The target is the PLAT domain of human hydroperoxide isomerase ALOXE3: AVYRLCVTTGPYLRAGTLDNISVTLVGTCGESPKQRLDRMGRDFAPGSVQKYKVRCTAELGELLLLRVHKERYAFFRKDSWYCSRICVTEPDGSVSHFPCYQWIEGYCTVELRPGTAR

The starting binder is a nanobody, numbered sequentially along its chain: QVQLVESGGGLVQAGGSLRLSCAASGSTFGINTMGWYRQAPGKQRELVAAITRSGSTNYADSVKGRFTISRGNAKNTVYLQMNSLSVEDTAVYYCAATVDDDSDYYYGEGYWDYWGQGTQVTVSS

Modelled complex:
């Protein structure tokens, strides 16, 4: 099963990150692998919208949480990342929104809950 | 179903060259982007090069100018010409392919629909 992520970094000075960013999708039927959102190149630049695929061996059911892991990359100094939101398109085409709107500081794991329109 | 089989790996002296090949078989209709990854012992797997159906290429900075990715005439075979090899190039090299036209998506490990088994490249001094 393929989940398609759209990751929005805030447009603020130094909002981007060079740290390793990984995600884990948590659903009613299981969790995705911890998937690194990195390739050789510029990821998570300020104001960017970047798209990634997360592959699972089976569908996860209803998405409950999105874990964001910010971790050390090589010997680079830790930094801060302003993540605005992550949107997830499920295999069936439906879209789940995970608002963040916060600075994710240093090395940590943040859990995002799905947003509701009402 | 697509199967990817790598060949051409082996032992080579520093400064030497190798040419890796990856052949796709099975239901190869619709293969769009093909690429090469490598994984050295104790390190994370990293993208080396990718080539789209149209021939657009992308290279890791560590291999630019030394490695060249290309596709065969039928677009189901990808090659990696590796020149000026050094010990740091020692790794298992993996072929990967996707059938989706996802040009807007970054080449993370989840990008690829199919992976090969890998071929060992060892560069000795």
């Amino acid at each position: 099963a393929v989940y398609r992520l759209c990751v929005t970094t805030g447009p603020y000075l130094r909002a981007g990150t060079l740290d390793n960013i990984s995600v884990t999708l948590v659903g009613t039927c299981g969790e995705s692998p911890k998937q690194r959102l990195d390739r050789m190149g510029r990821d998570f630049a300020p104001g960017s919208v970047q798209k990634y695929k997360v592959r699972c061996t089976a569908e996860l059911g209803e998405l409950l949480l999105l874990r964001v892991h910010k971790e050390r990359y090589a010997f680079f100094r830790k930094d801060s990342w302003y993540c605005s939101r992550i949107c997830v398109t499920e295999p069936d085409g439906s879209v789940s929104h995970f608002p963040c709107y916060q600075w994710i500081e240093g090395y940590c794991t943040v859990e995002l809950r799905p947003g509701t329109a009402r | 179903q697509v199967q990817l089989v790598e060949s051409g790996g082996g032992l080579v002296q520093a400064g030497g060259s190798l040419r890796l090949s990856c052949a796709a078989s099975g239901s190869t209709f619709g293969i769009n982007t093909m690429g090469w990854y490598r994984q050295a012992p104790g390190k994370q797997r990293e993208l080396v090069a990718a080539i789209t159906r149209s021939g657009s290429t992308n290279y890791a900075d560590s291999v630019k100018g030394r490695f060249t990715i290309s596709r065969g005439n039928a677009k189901n075979t990808v090659y990696l010409q590796m020149n000026s090899l050094s010990v740091e190039d020692t790794a298992v090299y993996y072929c990967a392919a996707t059938v989706d036209d996802d040009s807007d998506y970054y080449y993370g490990e989840g990008y690829w629909d199919y992976w090969g088994q890998g071929t060992q490249v060892t560069v000795s001094s």

All structures and binding effects here are computed predictions that only experiments could confirm.

Does Y105R, in the binder's CDR3 loop, loosen the predicted hold on the target? Yes, it does. A flexible, positively charged side chain replaces an aromatic ring, but neither this variant nor the starting design can be placed reliably on the target, so no contact explains the loss. The starting design remains our baseline, the design on which the next trial builds.

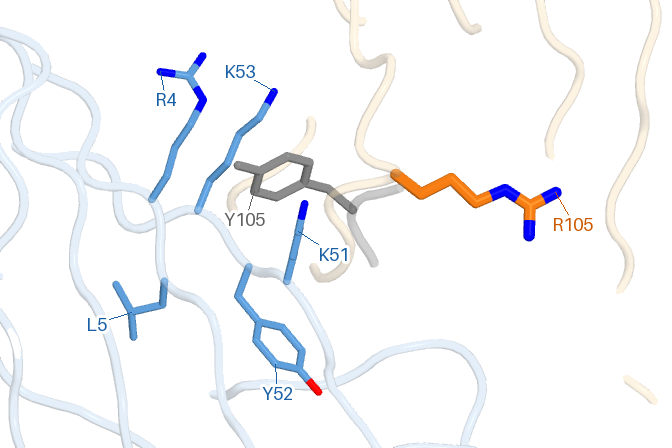
Y105R is shown near target Arg4, Lys51, Tyr52 and Lys53, with the old side chain in gray, the new one in orange and target residues in blue. These views use one predicted model apiece and draw its polar contacts as dashes; only those that persist from model to model count as bonds in the text.

What about Y105F: good idea or bad idea? Neither, really, as predicted binding holds about steady. Phenylalanine keeps the ring and drops only the hydroxyl. There is still no trustworthy pose, but the contrast with arginine suggests that the ring is the useful part. The baseline keeps Tyr105.

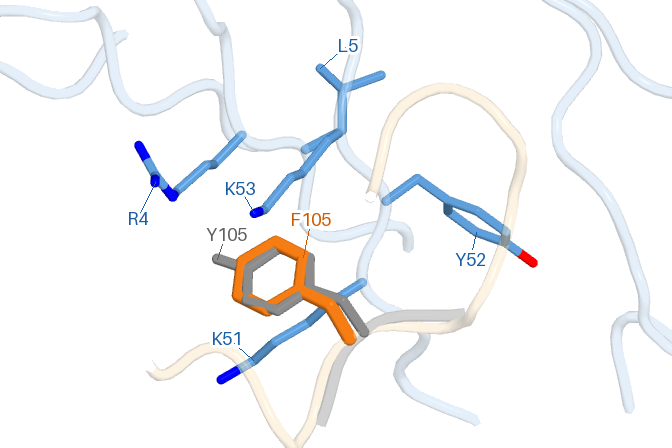
Y105F is shown with target Arg4, Lys51, Tyr52 and Lys53.

Would you expect D102Y, also in CDR3, to weaken or strengthen the grip? It weakens the modelled grip. A small acidic residue gives way to a bulky aromatic one, and without a dependable pose for either design we cannot tell whether charge or size matters. Asp102 stays.

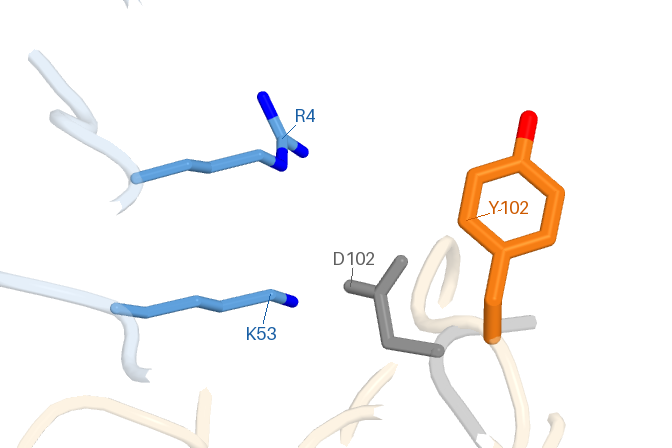
D102Y is shown with target Arg4 and Lys53.

How should V99Q rank against the baseline? Below it in predicted binding. This CDR3 position trades a compact, branched hydrophobic side chain for a longer polar one. That might disturb the loop, though neither design settles into a pose that would let us check. We keep Val99.

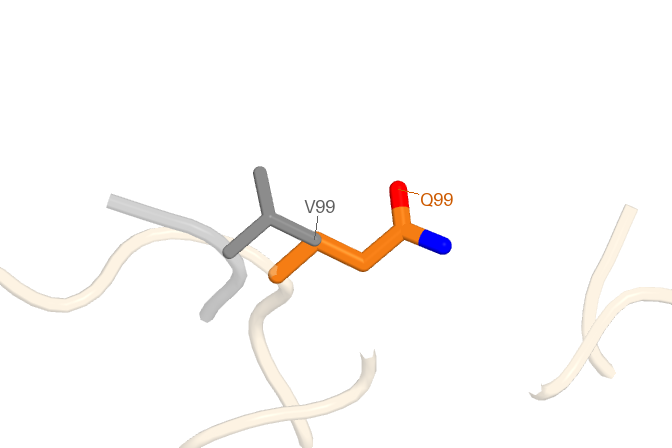
V99Q is shown with no target residue near enough to draw.

Does the combination T33V/V99T/Y106I reduce the binder's hold? No, the predicted hold becomes slightly firmer, and a credible pose appears where there was none. In CDR3, Ile106 rests against target Tyr52 and forms a backbone-to-backbone hydrogen bond with target Lys51, both on a strand. Val33 in CDR1 and Thr99 make no lasting contact with the target.

It is tempting to credit Ile106, but the mutations arrive together, and the others could act through loop shape. Threonine, unlike glutamine, preserves valine's branched shape at position 99. All three mutations enter the baseline.

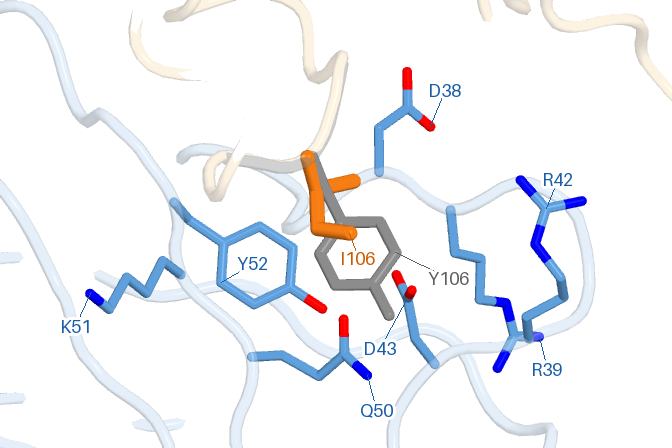
Y106I is shown with target residues including Gln50, Lys51 and Tyr52.

Is S103T a good move or a bad one? A good one, since predicted affinity rises. Yet this CDR3 residue has no stable contact with the target as either serine or threonine. The differences lie elsewhere: the binder's framework Asp61 gains a salt bridge with target Arg42, and its Tyr107 settles against target Met40, while its Ile106 loses its contacts with target Lys51 and Tyr52.

How could an extra methyl group do that? Branching close to the backbone restricts a residue's conformations, so it may reshape the loop and shift how the binder sits. Thr103 is carried forward.

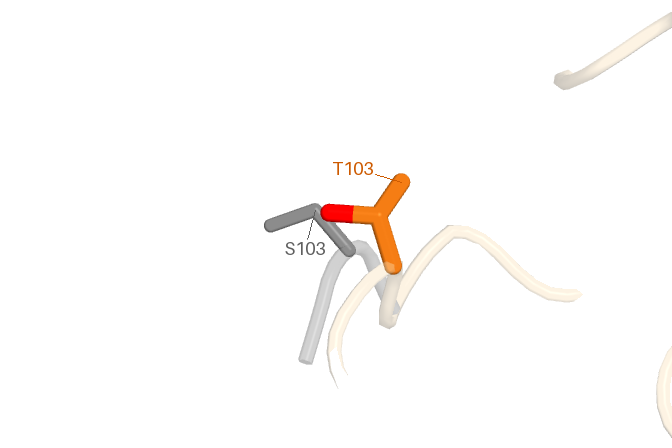
S103T is shown with no target residue within drawing range.

Does Y105Q strengthen or weaken the grip of this baseline? It weakens the computed grip severely. Binder Tyr105 lies against target Arg4, Lys51, Tyr52 and Lys53, and with glutamine there the binder has no reliable pose. Remember that lysine and arginine carry their charges on long hydrocarbon stems, which, like a tyrosine, offer a good surface for a flat ring. A need for that ring would fit the earlier arginine and phenylalanine results too. Tyr105 stays.

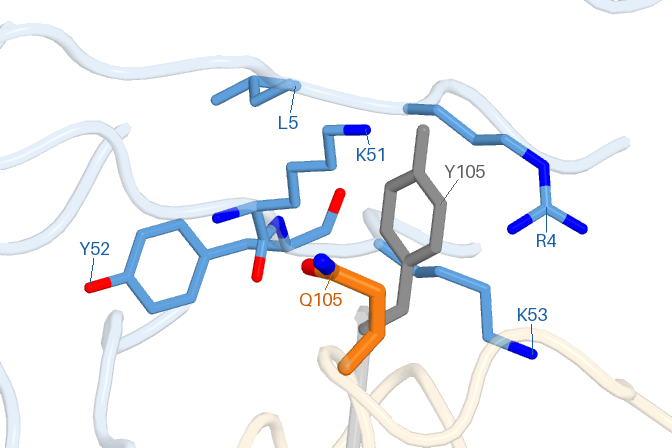
Y105Q is shown beside target Arg4, Lys51, Tyr52 and Lys53.

Where would you rank E109H against the baseline? Far below it, by prediction. Glu109 in CDR3 only grazes Gln35 on a target loop, yet the histidine variant cannot be placed with confidence. So faint a contact does not explain so large a loss. Perhaps the negative charge helps near a surface rich in arginine and lysine, or perhaps glutamate supports the loop's shape. The mutation is dropped.

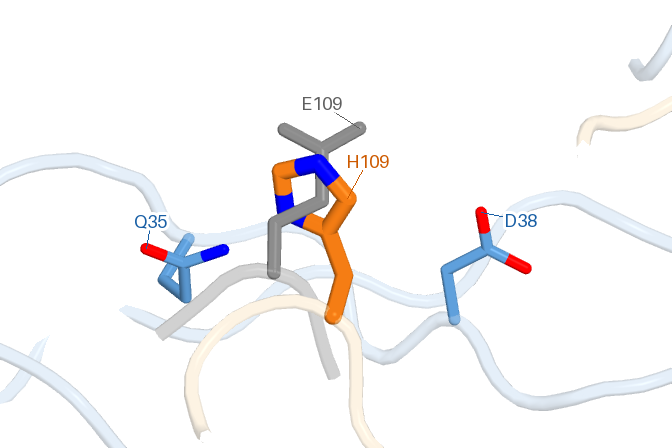
E109H is shown with target Gln35 and Asp38.

Does Y105E/G110E/W112Q, all within CDR3, loosen the hold? Yes, the predicted hold is greatly reduced, and no convincing pose remains. In the baseline, Tyr105 covers the patch around target Tyr52, Gly110 hydrogen-bonds through its backbone to target Arg55, and Trp112 brushes that same arginine. Losing the ring at 105 could be enough, given the glutamine result. Replacing glycine may also strain the backbone, but this trial cannot separate the effects. The baseline stands.

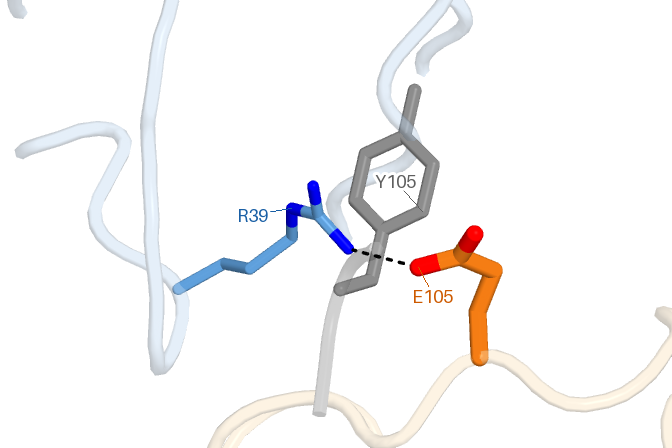
Y105E is shown near target Arg39, with the old binder overlaid on the new pose.

And D113V: good idea or bad idea for binding? Good idea, as computed affinity rises. Asp113 in CDR3 forms a salt bridge with target Arg55, whereas valine hardly reaches it. The binder's Gln44 also loses its hydrogen bond and packing with target Arg36, and its Asp100 loses a salt bridge with target Arg4. In return, its Asp61 gains a backbone-to-backbone hydrogen bond with target Met40.

The contacts alone do not make the gain obvious. Exposed salt bridges often contribute little because water competes for both partners, so a better seat on the Met40 loop may outweigh them. Val113 joins the baseline.

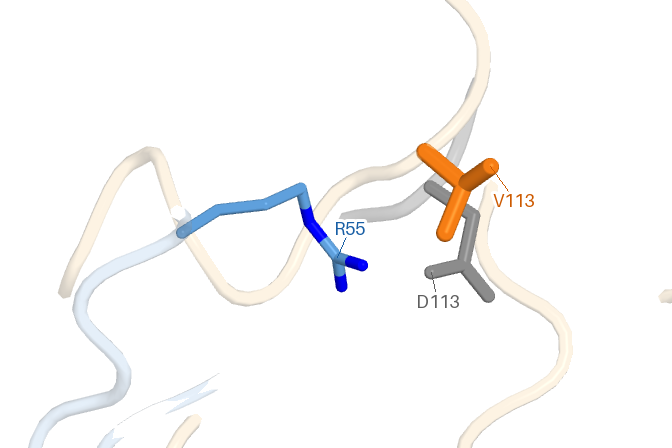
D113V is shown with target Arg55.

Can you say whether Y107F weakens or strengthens the grip? Neither, for the predicted grip is essentially unchanged. Tyr107 in CDR3 leans on target Met40 and Tyr52, while phenylalanine retains only the Met40 contact. Aromatic rings pair well with methionine's flexible, sulfur-containing side chain, and the hydroxyl and the Tyr52 contact appear dispensable here. With no clear gain, the baseline keeps Tyr107.

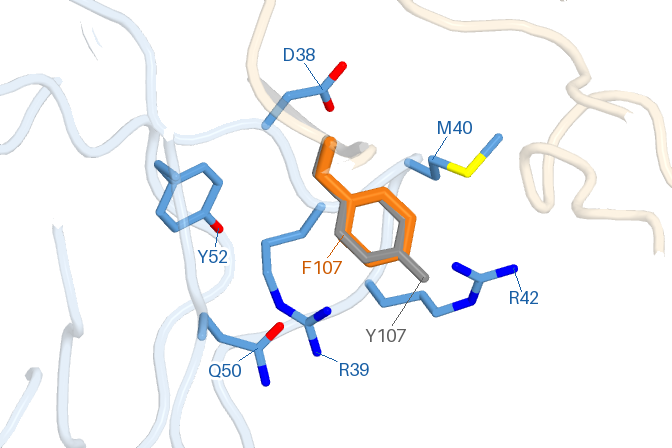
Y107F is shown with target residues including Met40, Arg42 and Tyr52.

How should D100I/Y111F/V113N rank against the baseline? Far below it in modelled binding. Before these CDR3 mutations, Asp100 forms a salt bridge with target Lys53, Tyr111 skims target Lys53 and Arg55, and Val113 lightly meets Arg55. Afterward, the pose is uncertain. Isoleucine cannot pair with a charge, which makes the lost bridge a plausible cause, though none of the mutations is tested alone. None is kept.

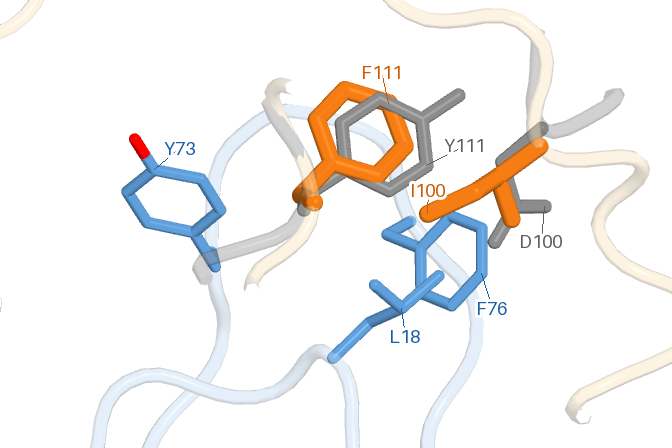
Y111F and D100I are shown with target Leu18, Tyr73 and Phe76, the old binder superimposed on the new pose.

Does Y59W/Y105D/Y107L reduce how well the binder holds on? Yes, the predicted hold falls sharply, and the binder no longer has a clear placement. In the baseline, Tyr59 in CDR2 makes a backbone hydrogen bond to target Arg42, Tyr105 lies on the target's strands, and Tyr107 spans target Met40 and Tyr52. You might expect aspartate to suit the basic neighbours of position 105, but it offers little surface for packing. Removing both CDR3 rings probably hurts, and the larger tryptophan may contribute. We leave the baseline as it is.

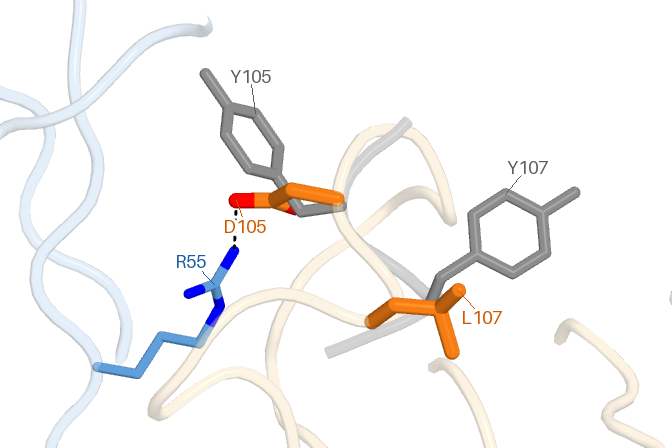
Y105D and Y107L are shown with target Arg55, the old binder laid over the new pose.

Is N58M/Y59V/W112Q a good bet or a bad one? A bad one, as expected binding drops steeply. In CDR2, Asn58 sits against target Met40 and the backbone of Tyr59 bonds to target Arg42, while Trp112 in CDR3 just reaches target Arg55. The variant has no dependable pose. Valine could in principle make the same backbone bond, so altered local shape or packing may be involved, but we cannot assign the loss to any single mutation. All three are discarded.

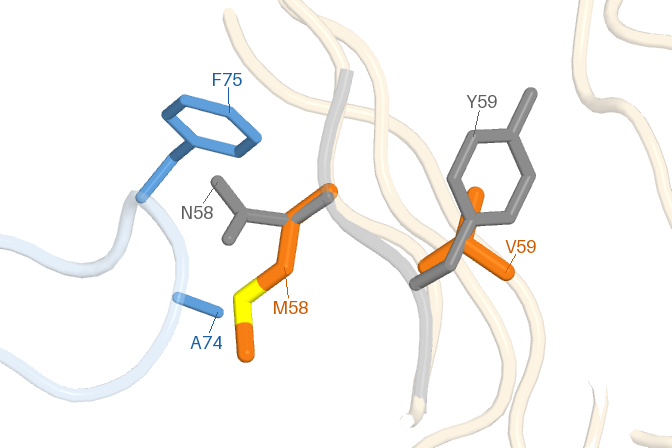
N58M and Y59V are shown with target Ala74 and Phe75, the old binder overlaid on the new pose.

Would Y107N/E109Y/V113E tighten or weaken the grip? It weakens the predicted grip greatly, leaving the pose unresolved. These CDR3 mutations remove the ring that meets target Met40 and Tyr52, replace the glutamate at the fringe of target Gln35, and put an acid back where valine grazes target Arg55. Any of them could contribute, since replacing Glu109 has already fared poorly and valine has outperformed an acid at 113. The baseline is unchanged.

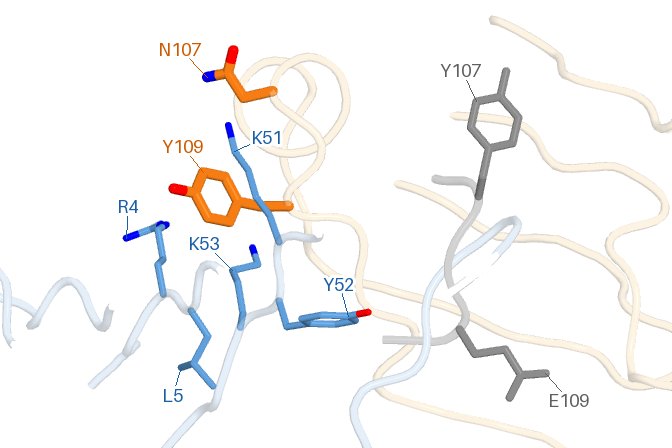
Y107N and E109Y are shown with target Arg4, Lys51, Tyr52 and Lys53, the old binder superimposed on the new pose.

Where does F29S/T103D/W112F belong relative to the baseline? Far below it in computed binding. Phe29 in CDR1 and Thr103 in CDR3 have no persistent target contact, and Trp112 has only a glancing one with target Arg55, yet the variant lacks a credible pose. Direct contacts do not account for this. These residues may instead support the loops, as the gain from S103T suggests for position 103. The mutations are not kept.

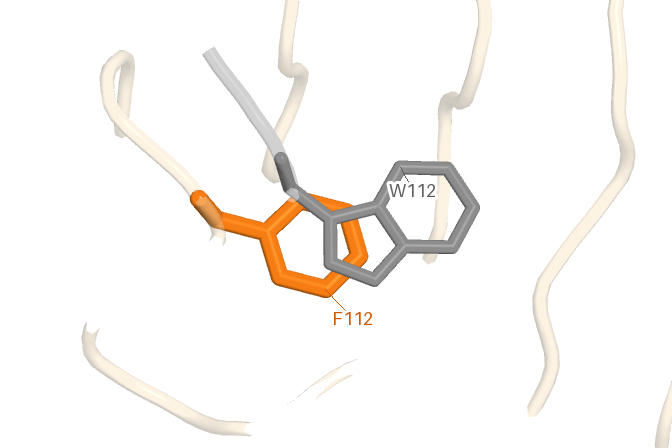
W112F is shown with no target residue close enough to appear.

The best design overall therefore carries T33V/V99T/S103T/Y106I/D113V. It is predicted to bind far better than the start, with moderate confidence in its modelled interface.

Its sequence is: QVQLVESGGGLVQAGGSLRLSCAASGSTFGINVMGWYRQAPGKQRELVAAITRSGSTNYADSVKGRFTISRGNAKNTVYLQMNSLSVEDTAVYYCAATTDDDTDYIYGEGYWVYWGQGTQVTVSS

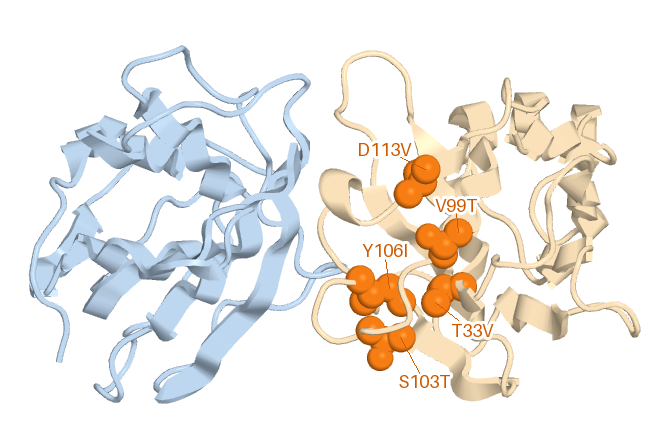
The whole final complex is shown with the target in pale blue, the binder in pale orange and the side chains that differ from the start as orange spheres.

So what does this target want from a binder? On the strands bearing target Arg4, Lys51, Tyr52 and Lys53, the predictions favor an aromatic ring at binder position 105. Acids accompany it in the model, with binder Asp100 pairing with target Lys53 and binder Asp104 with target Lys51, while the backbone of binder Gly110 bonds to target Arg55.

On the target's loop, they favor enclosing Met40 with the binder's Leu47, Asn58, Ala60 and a ring at 107, where tyrosine and phenylalanine do about equally well. Binder Asp61 bonds to the Met40 backbone and pairs with target Arg42, although binder Lys64 leaves a like charge close to that arginine. The backbones of binder Leu47 and Tyr59 add hydrogen bonds to target Asp38 and Arg42, respectively.

Where the binder has little or no direct contact, the predictions favor threonine at 103, glutamate at 109 and valine over aspartate at 113. They argue against putting a polar or charged side chain in place of the ring at 105, against assuming that every basic target residue needs an acidic partner, and against treating a loop residue as free to change just because it scarcely meets the target.